The target was bacterial phosphoribosyl-AMP cyclohydrolase.

Target sequence: MDEAVLQGVKFGADGLVCAVAQDWQSGRVLMVAWMNAEALAQTAATGYAHYYSRSRQKQWMKGESSGHTQKVHELRLDCDGDAVVMRIEQNGGIACHTGRESCFYKVWRDGVWQTADAVIKDEAEIYGGADRR

Starting nanobody, numbered sequentially rather than by an antibody scheme: EVQLVESGGGLVKPGGSLRLSCAASGFTFTNYIMAWFRQAPGKEREFVSAIKGSGRAFYADSVKGRFTISRDNAKNSLYLQMNSLRAEDTAVYYCAAKPSRAVNLQDFYWGQGTLVTVSS

A model of the two together, with the target as the first chain:
């Protein structure tokens, strides 16, 4: 690999690295997904988040179909090199195909996982929910 | 002063081709990632293609196989060859430049845009 952004990144046996998307202003964790080397290189070059879907065996740019793209303002690599964090500007404010700001919308409360976050935009309005990880 | 001047837009029928150009000045061209973005009426500006000083290119899925980005580092010029054009390619196309070493990955300079209309 001849891309500088890949230096120090420890891809797993499947060729993937964990990618955490945080809202660039609030710091809220919006989603966790996976990148292969090409997706990380394309993310760095274009400034738009690209991921790899294991189930589809395909790289994709988040929000390309729906318009709910993720503009990346900063990339950080963890000390072990096996995860990246992105500070992203979520176009439309909806990172989750369920219509919620974050895919982390369930909270452990009273001994159960409870839905804690409202649907902001239903799936019919999102169209292009195929941008799911 | 950074300047990016696009040209080559126009009206073309579906299935046709256009070649966009961007003349760049005011910076060391090879130190910048050059890119094309587009914006259709009522939509957000979207990524089309990017090319590094080395010549490594990246494409949005919607244009792969139809569009080819290139750069001429000696002429400080960026190009987009657009083939097999479709109505959904209708947009204002923007030339953009980002320092290769920029910390903020959104640190683009922008041209004024050139209109591409794909219509029967």
């Amino acid at each position: 690999m001849d891309e500088a952004v890949l230096q120090g990144v420890k891809f797993g046996a499947d060729g993937l690295v964990c990618a955490v998307a945080q809202d660039w202003q609030s710091g809220r964790v919006l989603m966790v997904a996976w990148m292969n080397a090409e997706a990380l290189a394309q993310t760095a070059a274009t400034g738009y988040a690209h991921y790899y879907s294991r189930s589809r065996q395909k790289q994709w740019m988040k929000g390309e179909s729906s318009g709910h793209t993720q503009k990346v303002h900063e990339l950080r690599l963890d000390c072990d090199g096996d995860a990246v964090v992105m500070r992203i500007e979520q176009n439309g404010g909806i990172a989750c195909h369920t219509g919620r700001e974050s895919c982390f919308y369930k909270v452990w409360r009273d001994g159960v996982w409870q839905t804690a976050d409202a649907v902001i935009k239903d799936e019919a309005e999102i169209y292009g929910g195929a941008d799911r990880r | 002063e950074v300047q990016l001047v696009e040209s080559g837009g126009g009206l073309v029928k579906p299935g046709g081709s256009l070649r966009l150009s961007c003349a760049a000045s005011g910076f060391t061209f090879t130190n910048y990632i050059m890119a094309w973005f587009r914006q259709a009426p009522g939509k957000e500006r979207e990524f089309v293609s990017a090319i590094k000083g080395s010549g490594r290119a990246f494409y949005a899925d919607s244009v792969k196989g139809r569009f080819t980005i290139s750069r001429d580092n000696a002429k400080n010029s960026l190009y987009l060859q657009m083939n097999s054009l479709r109505a959904e390619d209708t947009a204002v196309y923007y030339c953009a430049a980002k320092p290769s070493r920029a910390v903020n990955l959104q640190d683009f300079y922008w041209g004024q845009g050139t209109l591409v209309t794909v219509s029967s």

All structures and binding outcomes here were computed predictions, untested by experiment.

The first step was L105F in CDR3, and its predicted hold on the target was far looser than the starting design's. Leu105 had rested against target Val72 and shared a backbone hydrogen bond with target His73. With Phe, no reliable binding pose emerged. The ring may have been too bulky for that spot, and the starting sequence remained the working design.

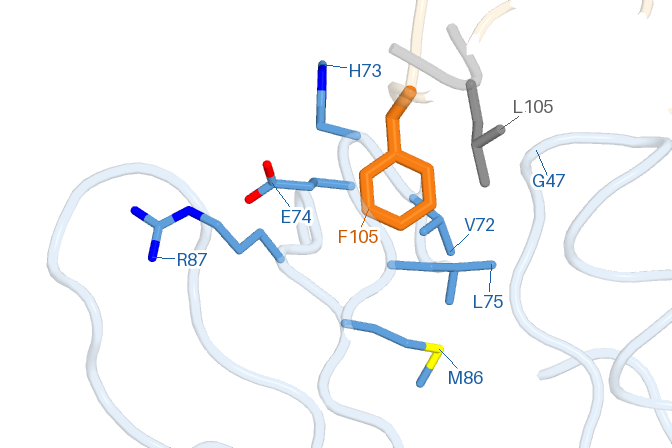
L105F laid onto the earlier pose, with the old side chain gray, the new one orange, and target residues including Val72, His73 and Leu75 blue. Dashes in these pictures mark polar contacts in a single prediction; the description keeps to bonds found in a majority of the models.

With F58M in CDR2, computed affinity declined relative to the working design. Phe58 had covered Ala41, Gln42 and Ala45 on a target helix, whereas Met reached only the latter two. Hydrogen bonds from binder Tyr59 to target Gln42 and from binder Asn104 to target His73 also disappeared. A flexible chain probably covered this helix face less well than a flat ring.

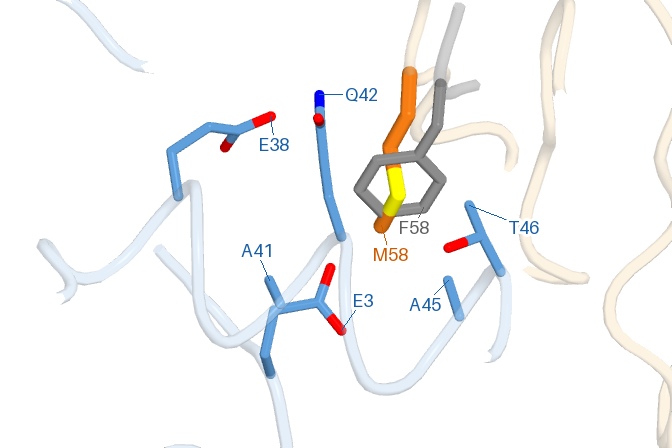
F58M beside target Ala41, Gln42 and Ala45.

The short version for K98W in CDR3: likely much worse binding. Lys98 had donated hydrogen bonds to the backbone of target Ala44 and Ala45, near the end of the helix, where exposed carbonyls welcome a positive group. The Trp variant could not be placed with confidence, plausibly because a bulky, neutral ring could not take over that job.

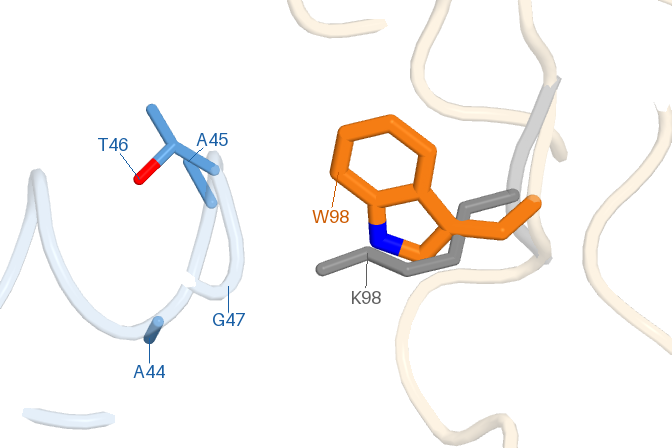
K98W laid onto the earlier pose, near target Ala44 and Ala45.

Judged against the working design, R56K/F58Y in CDR2 had a modelled hold that was neither firmer nor looser. Arg56 had formed salt bridges with target Glu3 and Glu38, and Lys kept only the one to Glu38. Tyr58 preserved the ring's helix contacts and added a hydrogen bond to target Glu3. Loss and gain may have cancelled, and neither replacement was kept.

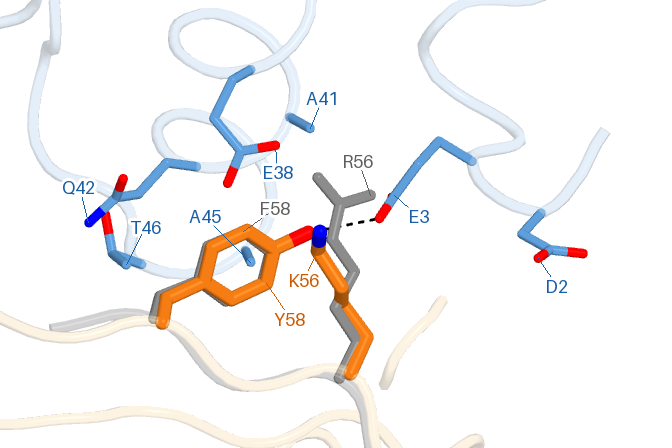
R56K/F58Y with target Glu3, Glu38, Ala41, Gln42 and Ala45.

In silico, the affinity of Y59F, also in CDR2, was on par with the working design. Both residues bonded to target Gln42 through their backbone, which would explain why the side-chain hydroxyl seemed dispensable. Tyr59 stayed.

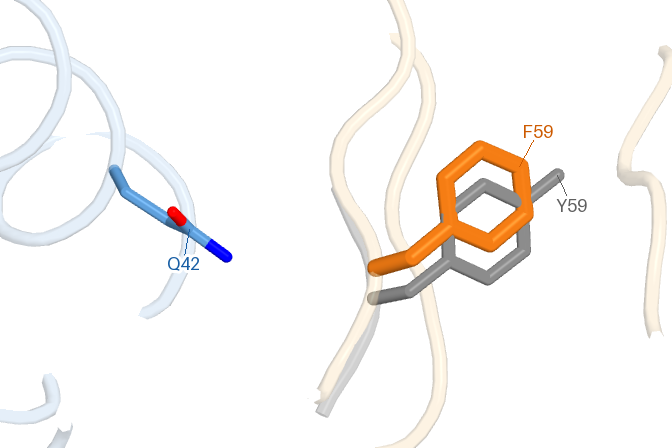
Y59F next to target Gln42.

For F58W/N104L, the forecast was much worse binding. Phe58 had lain on the target helix, while Asn104 in CDR3 had touched and hydrogen-bonded to target His73. The variant gave no dependable pose. An oversized ring, a lost polar contact or both could have been responsible.

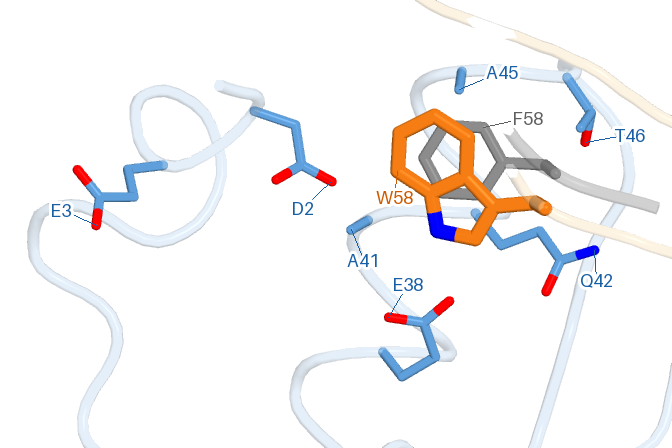
F58W near target Ala41, Gln42 and Ala45.

Next to the working design, F108L in CDR3 was predicted to hold the target more loosely. Phe108 had leaned on target Thr46, but Leu found no consistent partner. The smaller side chain presumably fell short of the target surface.

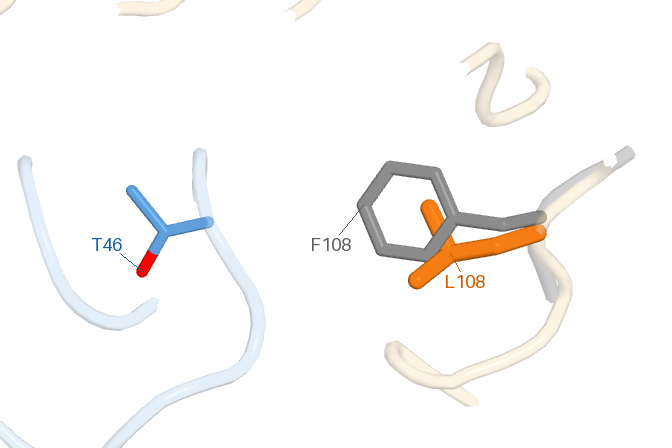
F108L beside target Thr46.

Modelled affinity fell with V103L/Q106Y in CDR3. Binder position 103 only grazed target His73 and Glu74 either way. Gln106 had hydrogen-bonded to the backbone of target Gly47 and Val72 while lying against Lys71 and His73. Tyr instead contacted target Gly47, Tyr48 and Lys71, hydrogen-bonded to Tyr48, and met Val72 backbone to backbone. The backbone bond of binder Leu105 also moved from target His73 to Val72. That suggested an unhelpful shift of the loop along the target strand, though neither replacement was tested alone.

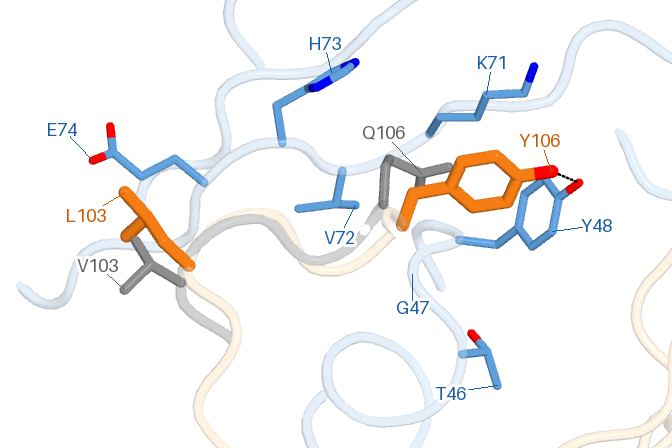
V103L/Q106Y with target Gly47, Tyr48 and Lys71 through Glu74.

F58Q, in brief, likely bound much worse. It swapped the ring lying over target Ala41, Gln42 and Ala45 for a polar amide, and no trustworthy pose was found. Together with the Met and Tyr results, this suggested that the alanine-rich patch preferred a ring about the size of Phe.

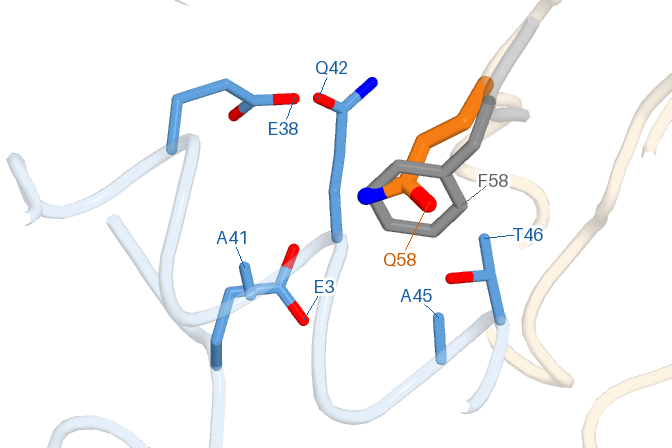
F58Q facing target Ala41, Gln42 and Ala45.

K98R gave a firmer predicted hold than the working design. Arg bonded to the backbone of target Ala44 and Ala45, just as Lys had. Elsewhere, binder Leu105 gained contact with target Ala44 and Gly47, while binder Tyr59 lost its bond to target Gln42. The broad guanidinium group may have met the helix carbonyls with better geometry and helped CDR3 settle. Arg98 entered the working design.

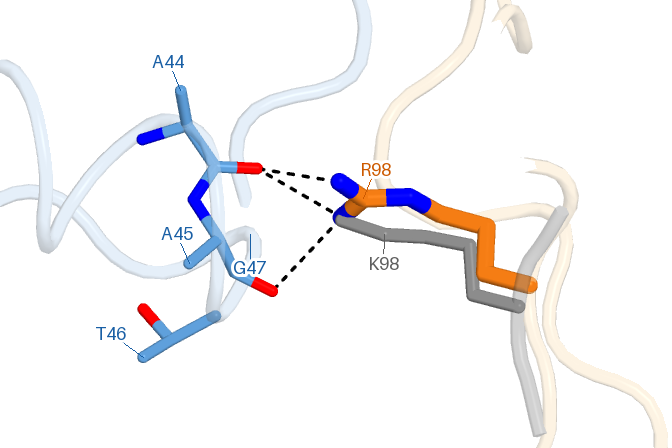
K98R beside target Ala44, Ala45, Thr46 and Gly47.

On that background, R56K/Q106F sent computed affinity sharply down. Lys56 retained the salt bridges to target Glu3 and Glu38. Phe106 lay against target Gly47, Tyr48 and Lys71 and made a backbone bond to Val72, but had no amide to offer. Binder Leu105 lost contact with target Ala44 and Gly47, and its backbone bond again slipped from His73 to Val72. The resemblance to the Tyr106 variant made Phe106 the likelier culprit, although this step did not isolate it.

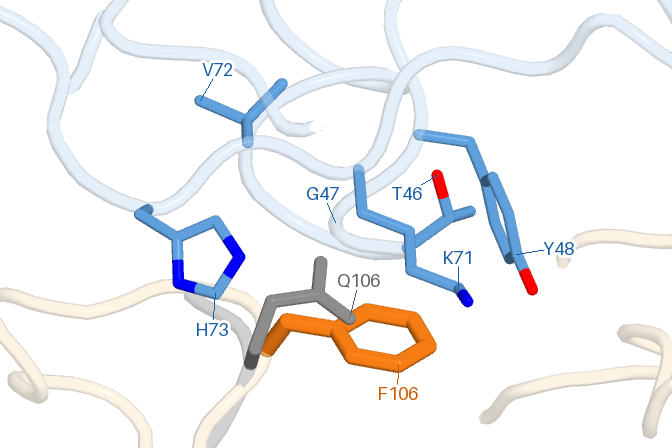
Q106F among target Gly47, Tyr48, Lys71 and Val72.

The upshot for R98G: likely far weaker binding. Gly removed the side chain that had reached the backbone of target Ala44 and Ala45, and the complex could no longer be modelled convincingly. Since Trp had also fared badly, the position appeared to need a long, positive hydrogen-bond donor, though Gly may also have loosened the loop.

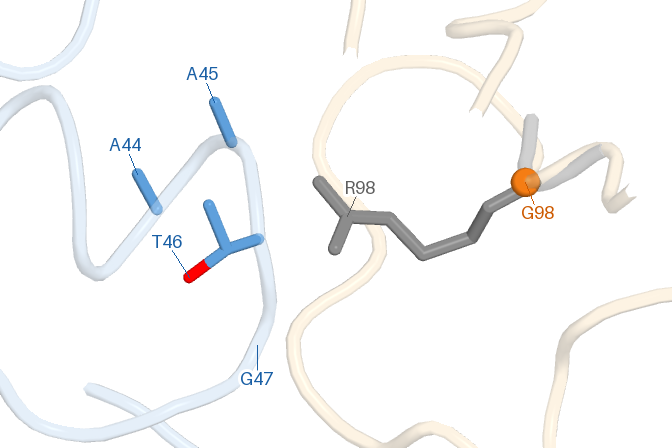
R98G laid onto the earlier pose, by target Ala44 and Ala45.

Compared with the working design, L105G was expected to hold on far more loosely. By then Leu105 sat among target Ala44, Gly47, Val72 and Leu75, with its backbone bonded to His73. The Gly variant yielded no credible pose. With both Phe and Gly faring poorly, this hydrophobic niche between helix and strand seemed to suit a medium-sized aliphatic side chain.

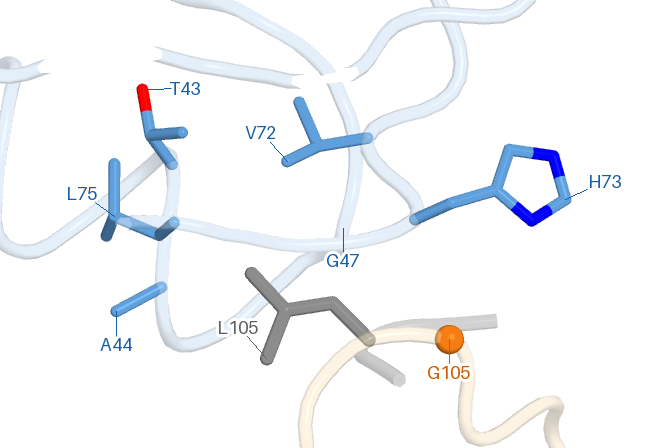
L105G laid onto the earlier pose, amid target Ala44, Gly47, Val72 and Leu75.

In silico, S100Y/F108R in CDR3 improved affinity over the working design. Neither Ser nor Tyr at position 100 made lasting contact with the target. Phe108 had by this point only brushed target Thr46, whereas Arg hydrogen-bonded to its backbone. Binder Asp61 and Gln106 gained packing against target Glu64 and Val72, respectively, while binder Leu105 lost touch with target Ala44. Another positive donor at the helix end was an appealing explanation, but an indirect effect of Tyr100 could not be excluded. Both replacements were carried forward.

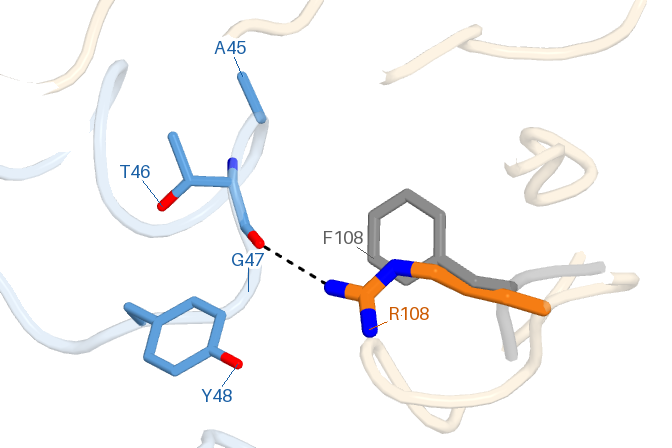
F108R near target Ala45, Thr46, Gly47 and Tyr48.

The short version for Q106N: likely much worse binding. Asn still bonded to the backbone of target Gly47 and Val72, but its packing moved off Val72 and His73 and onto Gly47, with Lys71 retained. Binder Leu105 rearranged its contacts, and framework residues Phe47 and Asp61 lost their packing against target Tyr48 and Glu64. Keeping the hydrogen bonds with a shorter side chain may have pulled the binder out of position, although the contacts hardly explained so large a drop. Gln106 stayed.

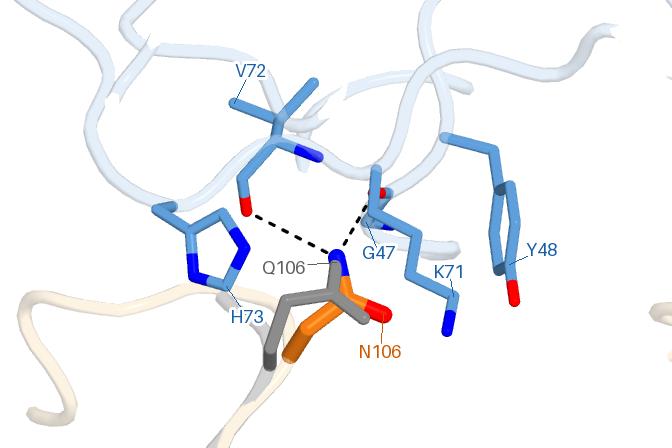
Q106N with target Gly47, Lys71, Val72 and His73.

Judged against the working design, A50V in CDR2 had a firmer modelled hold. Ala50 had scarcely reached target Ala45, while Val fitted against both Ala45 and Thr46. Its extra methyl groups probably filled a small gap over the helix, and the replacement was kept.

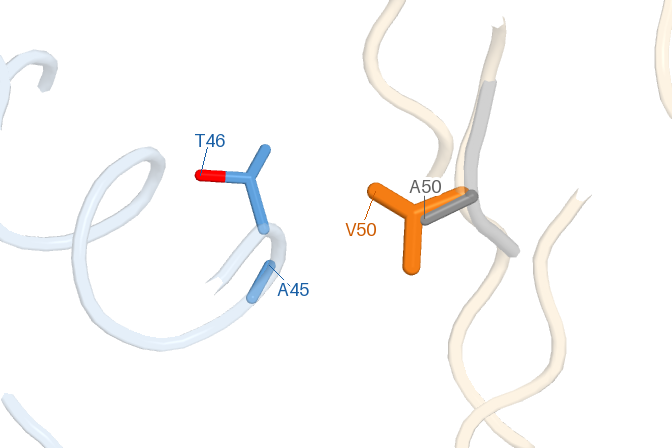
A50V beside target Ala45 and Thr46.

The best design overall carried A50V/K98R/S100Y/F108R. It was predicted to bind far better than the starting nanobody, and its interface was modelled with confidence.

Final sequence: EVQLVESGGGLVKPGGSLRLSCAASGFTFTNYIMAWFRQAPGKEREFVSVIKGSGRAFYADSVKGRFTISRDNAKNSLYLQMNSLRAEDTAVYYCAARPYRAVNLQDRYWGQGTLVTVSS

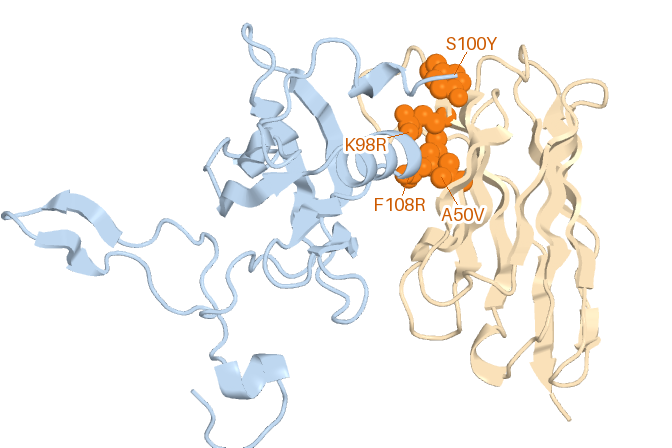
The whole final complex, with the target pale blue, the binder pale orange, and the side chains of A50V/K98R/S100Y/F108R as orange spheres.

Taken together, the predictions favored a binder that covered the target helix from Ala41 to Thr46 with snug hydrophobic side chains. That meant Phe at binder position 58 and Val at 50, supported by Ile33 and Phe47. At the helix end, they favored long, positive donors to the target backbone: Arg at 98 and, less certainly because it arrived with Tyr100, Arg at 108. Along the target strand around Val72 and His73, the preferred binder residues were Leu105 for its hydrophobic fit and Gln106 for its amide and reach. Binder Lys52 and Arg56 complemented the target's acidic Glu3 and Glu38 patch, although removing those charges was never tested.

The predictions argued against Met or Gln at binder position 58, Trp or Gly at 98, Phe or Gly at 105, Asn at 106 and Leu at 108. Trp at 58 and aromatic rings at 106 also looked unfavorable, but appeared only in paired replacements. The gains that could be traced to a single replacement came from modest enlargements that kept the chemistry already facing the target.